Side-Chain Swaps in a Minibinder Against a DUF1579 Protein

The target was a DUF1579 domain-containing protein from Mesorhizobium.

Target sequence: MAMAPAFAENGASASAVERMSTPGHEADELARRVGKWSVVNTIWPTPGAQPIVMTGLVAERTMIGPFMQEVMRPAPGSKIPDFQRIAYLSYDRVEGRWKYVSMDTRFPAGIMPAWSFGGEEDGKISLLFEPLGFVGFGPEVEGRFTASDFVISRDGDNHEVAEQHFLQANGSGKKWLAVRYDYTRQP

Starting binder: MTLKEQFEAAIDENFENGGSREELLDRLYELVQERAEEAGDSDDFTDADYDAALLEAWRAAKDFEPKR

Here is the predicted structure of the unmutated complex.
Amino acid sequence: MAMAPAFAENGASASAVERMSTPGHEADELARRVGKWSVVNTIWPTPGAQPIVMTGLVAERTMIGPFMQEVMRPAPGSKIPDFQRIAYLSYDRVEGRWKYVSMDTRFPAGIMPAWSFGGEEDGKISLLFEPLGFVGFGPEVEGRFTASDFVISRDGDNHEVAEQHFLQANGSGKKWLAVRYDYTRQP
Amino acid sequence: MTLKEQFEAAIDENFENGGSREELLDRLYELVQERAEEAGDSDDFTDADYDAALLEAWRAAKDFEPKR
Repeated sequence: MAMAPAFAENGASASAVERMSTPGHEADELARRVGKWSVVNTIWPTPGAQPIVMTGLVAERTMIGPFMQEVMRPAPGSKIPDFQRIAYLSYDRVEGRWKYVSMDTRFPAGIMPAWSFGGEEDGKISLLFEPLGFVGFGPEVEGRFTASDFVISRDGDNHEVAEQHFLQANGSGKKWLAVRYDYTRQP
Repeated sequence: MTLKEQFEAAIDENFENGGSREELLDRLYELVQERAEEAGDSDDFTDADYDAALLEAWRAAKDFEPKR
């Protein structure tokens, strides 16, 4: 009874207030992904390029209320220069969509939001990034805005794949798989 | 026909055809790419115009309300 002022007793606004005030099953699904994960990050800087494979990354996932935070960085002792990728994922029950944001010290140009647009397949969270500029992906995209997706596919409790396709900014309309993360839960 | 007018037409067509937000986004991105290809090296559609158009396409599709 000693709750913050809620509009739950006001019929006209009660459902929105209830959605904002009450986590749903989506937060429970995120909570199942909490823990430490070994990560392999594969990058294709341009279409058809030899991939750059970074192993020895660790992602640590925690719940902050209904939001899942992930912090990814090289494991202690790694030869990979240190960095942090911080991401938040949650389900917006008012709008009925997944919302995601990432920040990566390797790409200081922006906070990178992505939202789901609906039509997601079972076992996947399909996000579309707001277009922004990236560096490190060759002259086709460096210093220009690019459009991309980000599709997270769960494979049981201990494996996950996230993939990002970039739209080529050369007028061809073609996309390529530019970034992949392979997650394996640590014991 | 301006790119803005093309966007408006594509949004109306997508709604009438029962299209999704993702289908609309793909169509709007295609229009931006076609405009960039048509302009080539001319100043008719600069890199800044391309960047702004991509953002506008994403925002329009994000806010699109499909038929139920």

Every structure and binding outcome described here was predicted by computation, not measured.

The first mutant combined Q33N and K62M. In the starting binder, the initial template, Gln33 touched target Gly171 and Gly173 and hydrogen-bonded to the Gly171 backbone. Lys62 lay against target Trp115 and Phe117, its backbone hydrogen-bonded to target Arg97. The pair was predicted to be deleterious. Both hydrogen bonds disappeared, although Met62 added contact with target Leu128. Asparagine may have been too short to bond, but either swap could have been responsible.

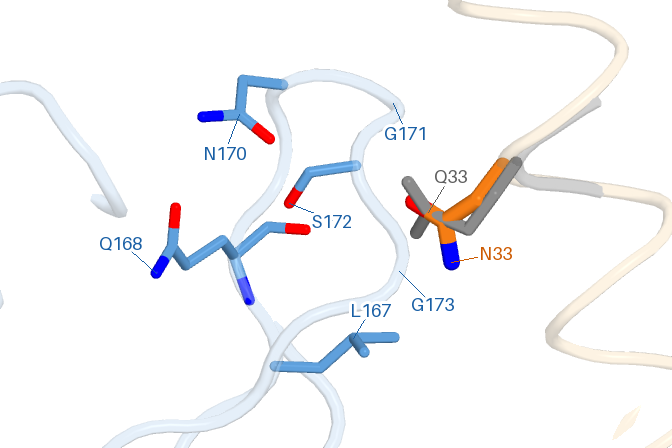
Q33N near target Gly171 and Gly173, with the old side chain gray, the new one orange and target residues blue. Throughout, dashed lines are the polar contacts of just the one model drawn; the discussion ignores those that don't recur across predictions.

Next came D47E and R59Y. Binder Asp47 formed a salt bridge with target Arg144, while Arg59 only grazed target Glu130. The mutant was predicted to diminish binding. Tyr59 gained a hydrogen bond to Glu130, but Glu47 lost the bridge, perhaps because its extra methylene misplaced the charge.

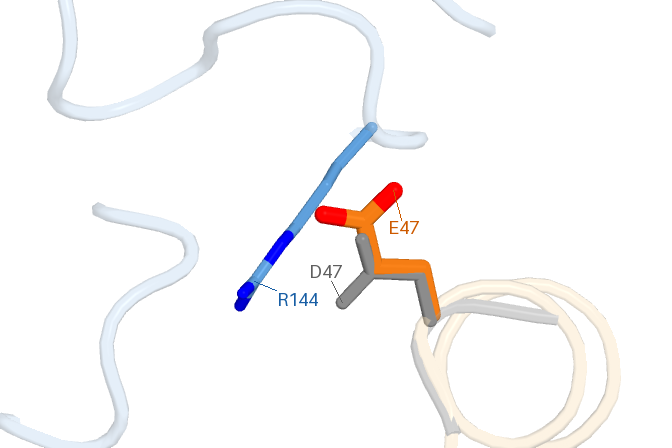
D47E beside target Arg144.

Y50H and L54F altered the binder's third helix, where Tyr50 touched target Arg144 and Ala169, and Leu54 touched target Pro131, Phe145 and Thr146. The combination was computed to be unfavorable. Phe54 reached more of the target, but His50 left Arg144, and binder Gln33 and Lys62 lost their hydrogen bonds. The bulkier ring at 54 may have shifted the binder.

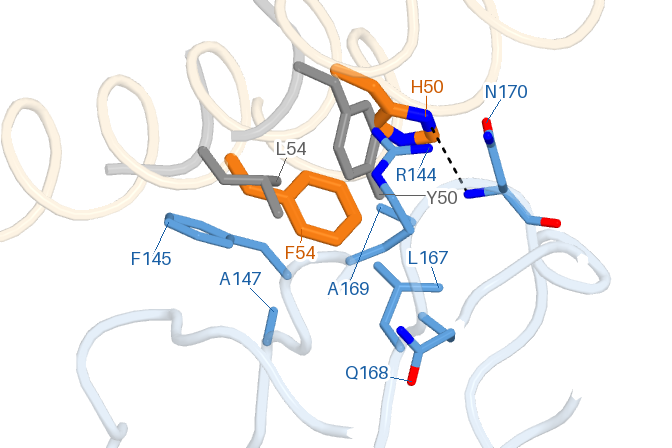
L54F and Y50H near target Arg144, Phe145, Leu167 and Ala169.

E22L replaced a glutamate in the binder's second helix that skimmed target Phe117, Gly118 and Leu128. This swap was predicted to be beneficial, and the mutant became the template. Leu22 rested against Phe117, and binder Arg59 gained a salt bridge to target Glu130. A hydrocarbon side chain probably suited this nonpolar patch better than a carboxylate, which is costly to strip of water.

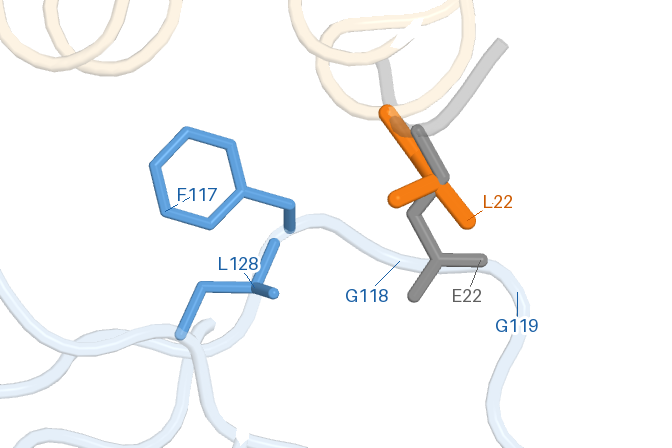
E22L near target Phe117, Gly118 and Leu128.

A61D was then paired with K62M. Binder Ala61 and Lys62 both touched target Phe117, and Lys62 also met target Trp115 and Arg97. The result was computed to be strongly unfavorable. No reliable bound arrangement emerged, so contacts could not explain it, though an aspartate would plausibly be ill suited to an aromatic face.

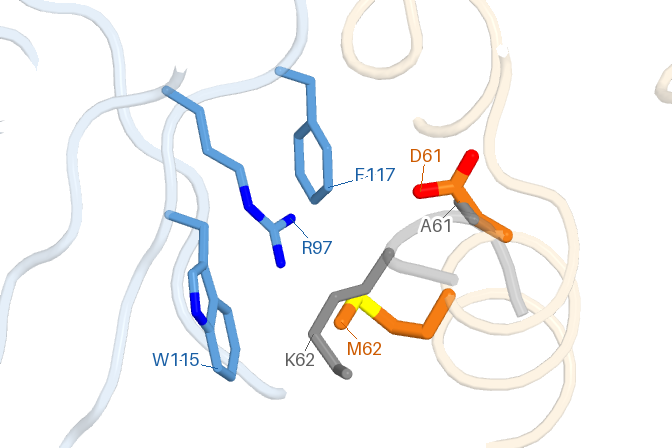
K62M and A61D near target Arg97, Trp115 and Phe117.

Another mutant carried E37D and L55F. Binder Glu37 scarcely reached target Gly171, and Leu55 lay against target Glu130. These swaps were predicted to diminish binding sharply. Asp37 stayed peripheral and Phe55 added contact with target Phe145, but the binder's Leu22 contact and Arg59 salt bridge were lost. The larger ring may have displaced the helices.

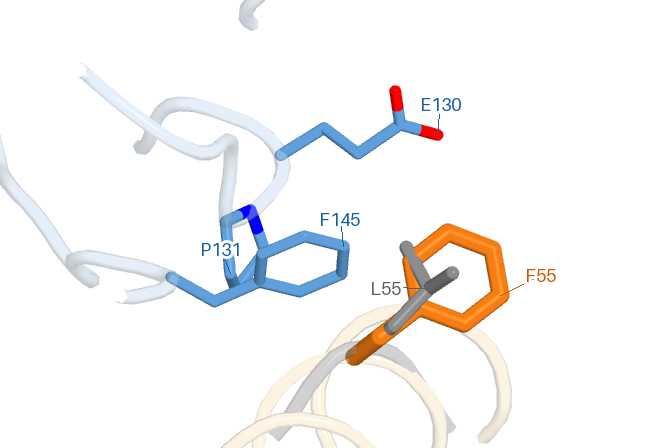
L55F near target Glu130, Pro131 and Phe145.

L25I and L54A changed two binder leucines. Leu25 touched target Phe117 and Leu128, and Leu54 sat among target Pro131, Phe145, Thr146 and Ala147. The pair was predicted to be highly deleterious. Ile25 kept both partners, whereas Ala54 merely brushed Pro131, suggesting that an underfilled pocket was the main cost.

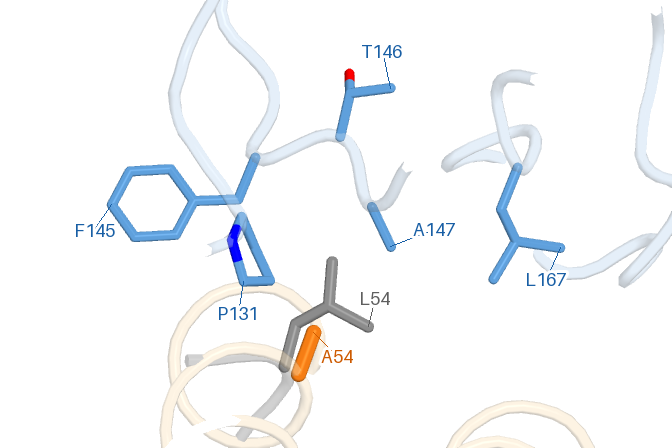
L54A among target Pro131, Phe145, Thr146 and Ala147.

K62M was also tested alone, replacing the lysine that met target Arg97, Trp115 and Phe117. It was computed to be markedly unfavorable. Met62 kept only Trp115, and binder Leu22 also parted from Phe117. Lysine may have positioned this end of the helix, its charge possibly favoring the nearby aromatic rings. This swap could have contributed to both earlier losses in which it appeared.

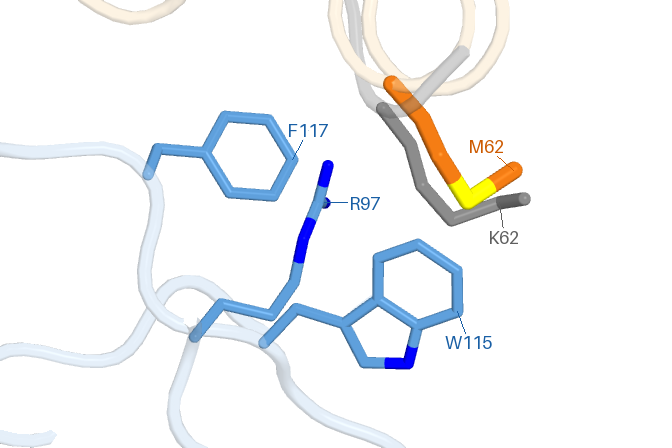
K62M near target Arg97, Trp115 and Phe117.

D51A was combined with L55F. Binder Asp51 formed a salt bridge with target Arg144 and a hydrogen bond to the target Phe145 backbone, while Leu55 touched target Glu130. Binding was predicted to diminish greatly. The mutant could not be placed with confidence. Alanine can make neither polar interaction, but L55F had already featured in a large loss, so the cause remained unresolved.

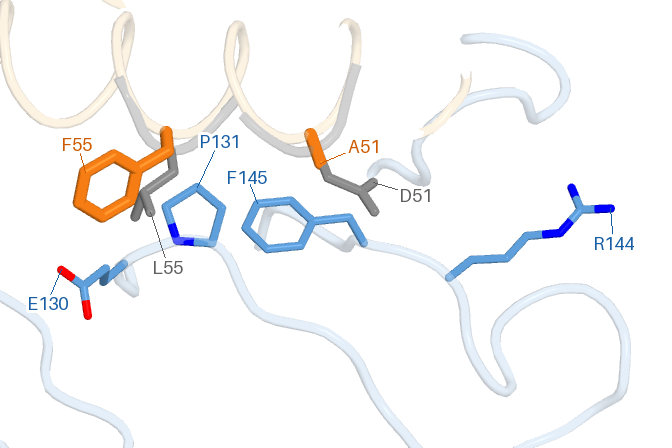
D51A and L55F near target Glu130, Pro131, Arg144 and Phe145.

L25Y and K62L flanked target Phe117. Both original residues touched that ring, with binder Leu25 also meeting target Leu128, and Lys62 meeting target Trp115 and Arg97. The mutant was predicted to be severely deleterious. Its position on the target was uncertain, leaving no contacts to interpret, although the result fitted the earlier cost of replacing Lys62.

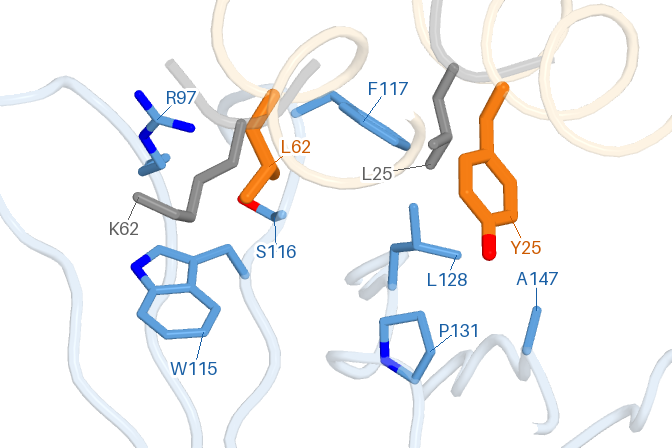
K62L and L25Y near target Arg97, Trp115, Phe117 and Leu128.

Q33E and W58Y followed. In the template, Gln33 touched target Gly173, while Trp58 covered target Phe117 and Phe129 through Pro131 and hydrogen-bonded to the backbones of target Leu128 and Phe129. The pair was predicted to be neutral, and the template was retained. Tyr58 preserved the packing and the Leu128 bond, and Glu33 bonded to the target Gly171 backbone. Another polar aromatic could apparently stand in for tryptophan, although opposing effects may have cancelled.

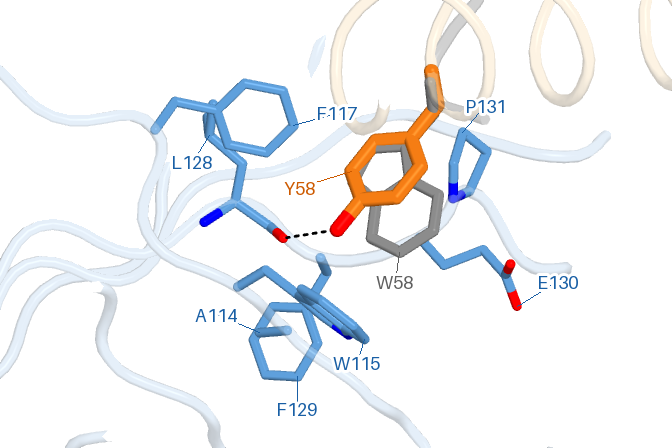
W58Y near target Phe117 and Leu128 through Pro131.

Y50V shortened a binder side chain that rested on target Ala169. It was computed to be strongly unfavorable. Val50 still touched Ala169, but binder Leu54 left target Thr146 and Leu22 left target Phe117. The tyrosine ring may have supported the overall fit, and valine also favors helices less.

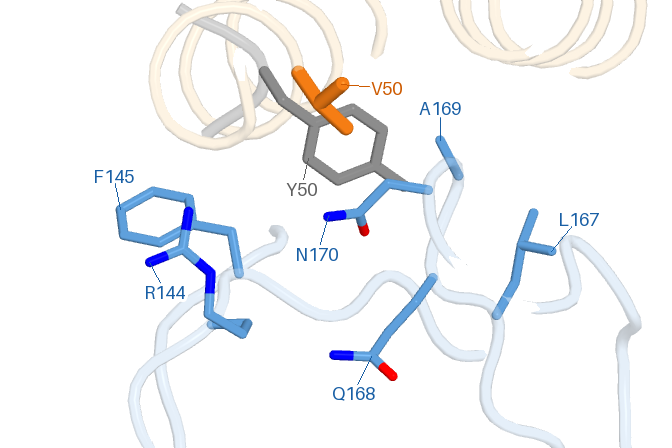
Y50V near target Arg144, Phe145 and Ala169.

L25Y was next paired with Y29M. Binder Leu25 touched target Phe117 and Leu128, and Tyr29 touched target Ala147. This mutant was predicted to boost binding and became the template. Tyr25 kept both partners, Met29 only grazed target Ala147 and Leu167, and binder Trp58 gained packing with Leu128. Moving the aromatic bulk one helical turn may have improved the fit, though neither swap was tested alone. The result also pointed to K62L as the likelier liability in the earlier L25Y mutant.

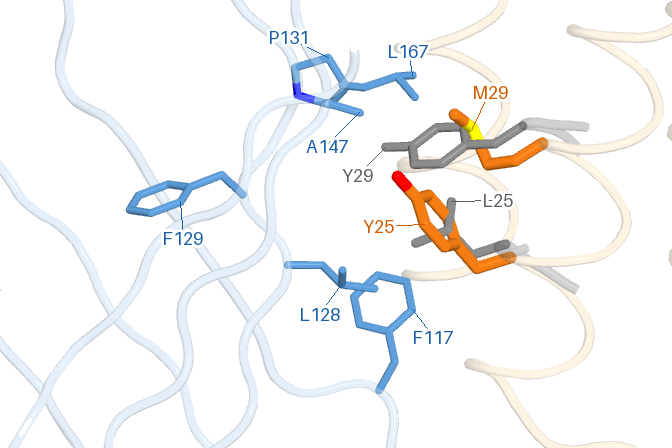
L25Y and Y29M near target Phe117, Leu128, Ala147 and Leu167.

Y50E and W58N replaced two binder aromatics. Tyr50 now touched target Gly171, and Trp58 spanned target Phe117 and Leu128 through Pro131, with two hydrogen bonds to the target backbone. The pair was predicted to be highly deleterious. No dependable complex was obtained, but smaller polar residues presumably could not cover the same surface.

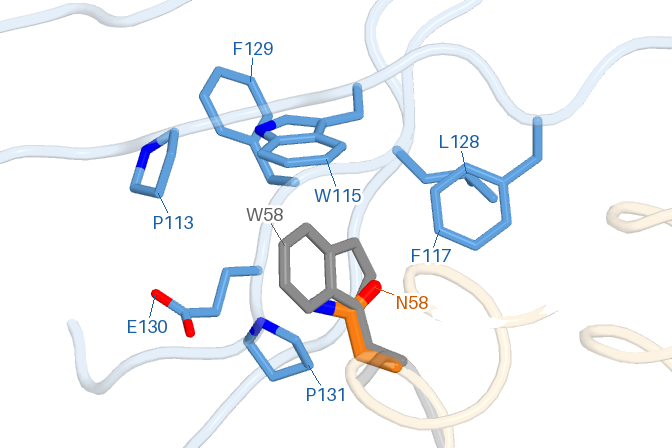
W58N, with the mutant overlaid on the template's pose, near target Phe117 and Leu128 through Pro131.

E37Q was combined with R59H. Binder Glu37 had no persistent target contact, and Arg59 formed a salt bridge with target Glu130. The swaps were computed to be favorable and were kept. Gln37 touched target Gly171 and hydrogen-bonded to its backbone, while His59 hydrogen-bonded to Glu130. Unlike a carboxylate, an amide can donate to a backbone carbonyl, which may explain the gain, though the two contributions were not separated.

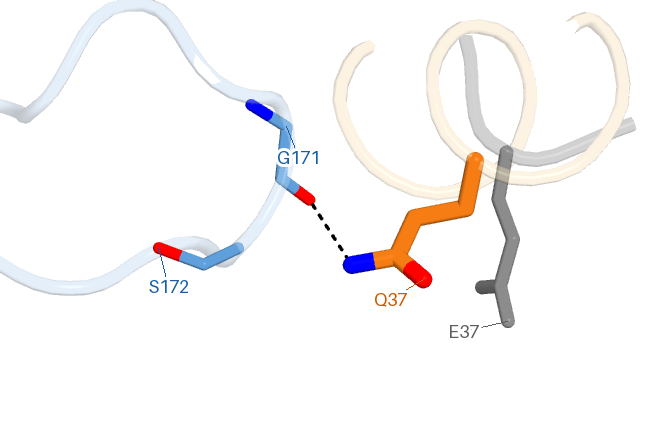
E37Q beside target Gly171 and Ser172.

That mutant was the best overall. It carried E22L, L25Y, Y29M, E37Q and R59H, had a confidently modelled interface, and was predicted to bind far better than the starting design.

Final binder: MTLKEQFEAAIDENFENGGSRLELYDRLMELVQERAQEAGDSDDFTDADYDAALLEAWHAAKDFEPKR

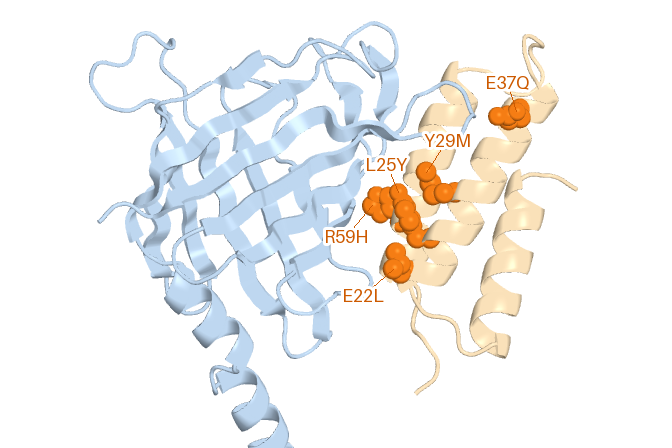
The final complex, with the target pale blue, the binder pale orange and side chains that differ from the start as orange spheres.

The predictions favored a binder that covered the target's nonpolar patch around Phe117, Leu128 and Pro131. That meant leucine at binder position 22, a hydrogen-bonding aromatic at 58, small Ala61, and Tyr25 together with Met29. Leu54 fitted beside target Phe145, and Tyr50 and Lys62 were best retained, since replacing either alone carried a large predicted cost. Around this core, the models favored aspartates at 47 and 51 facing target Arg144, and Gln37 and His59 together, bonding to target Gly171 and Glu130. They argued against shrinking binder residues 50, 54 or 58 and against nonpolar replacements at 62. On evidence from paired swaps only, they also disfavored phenylalanine at 54 or 55 and an acid at 61.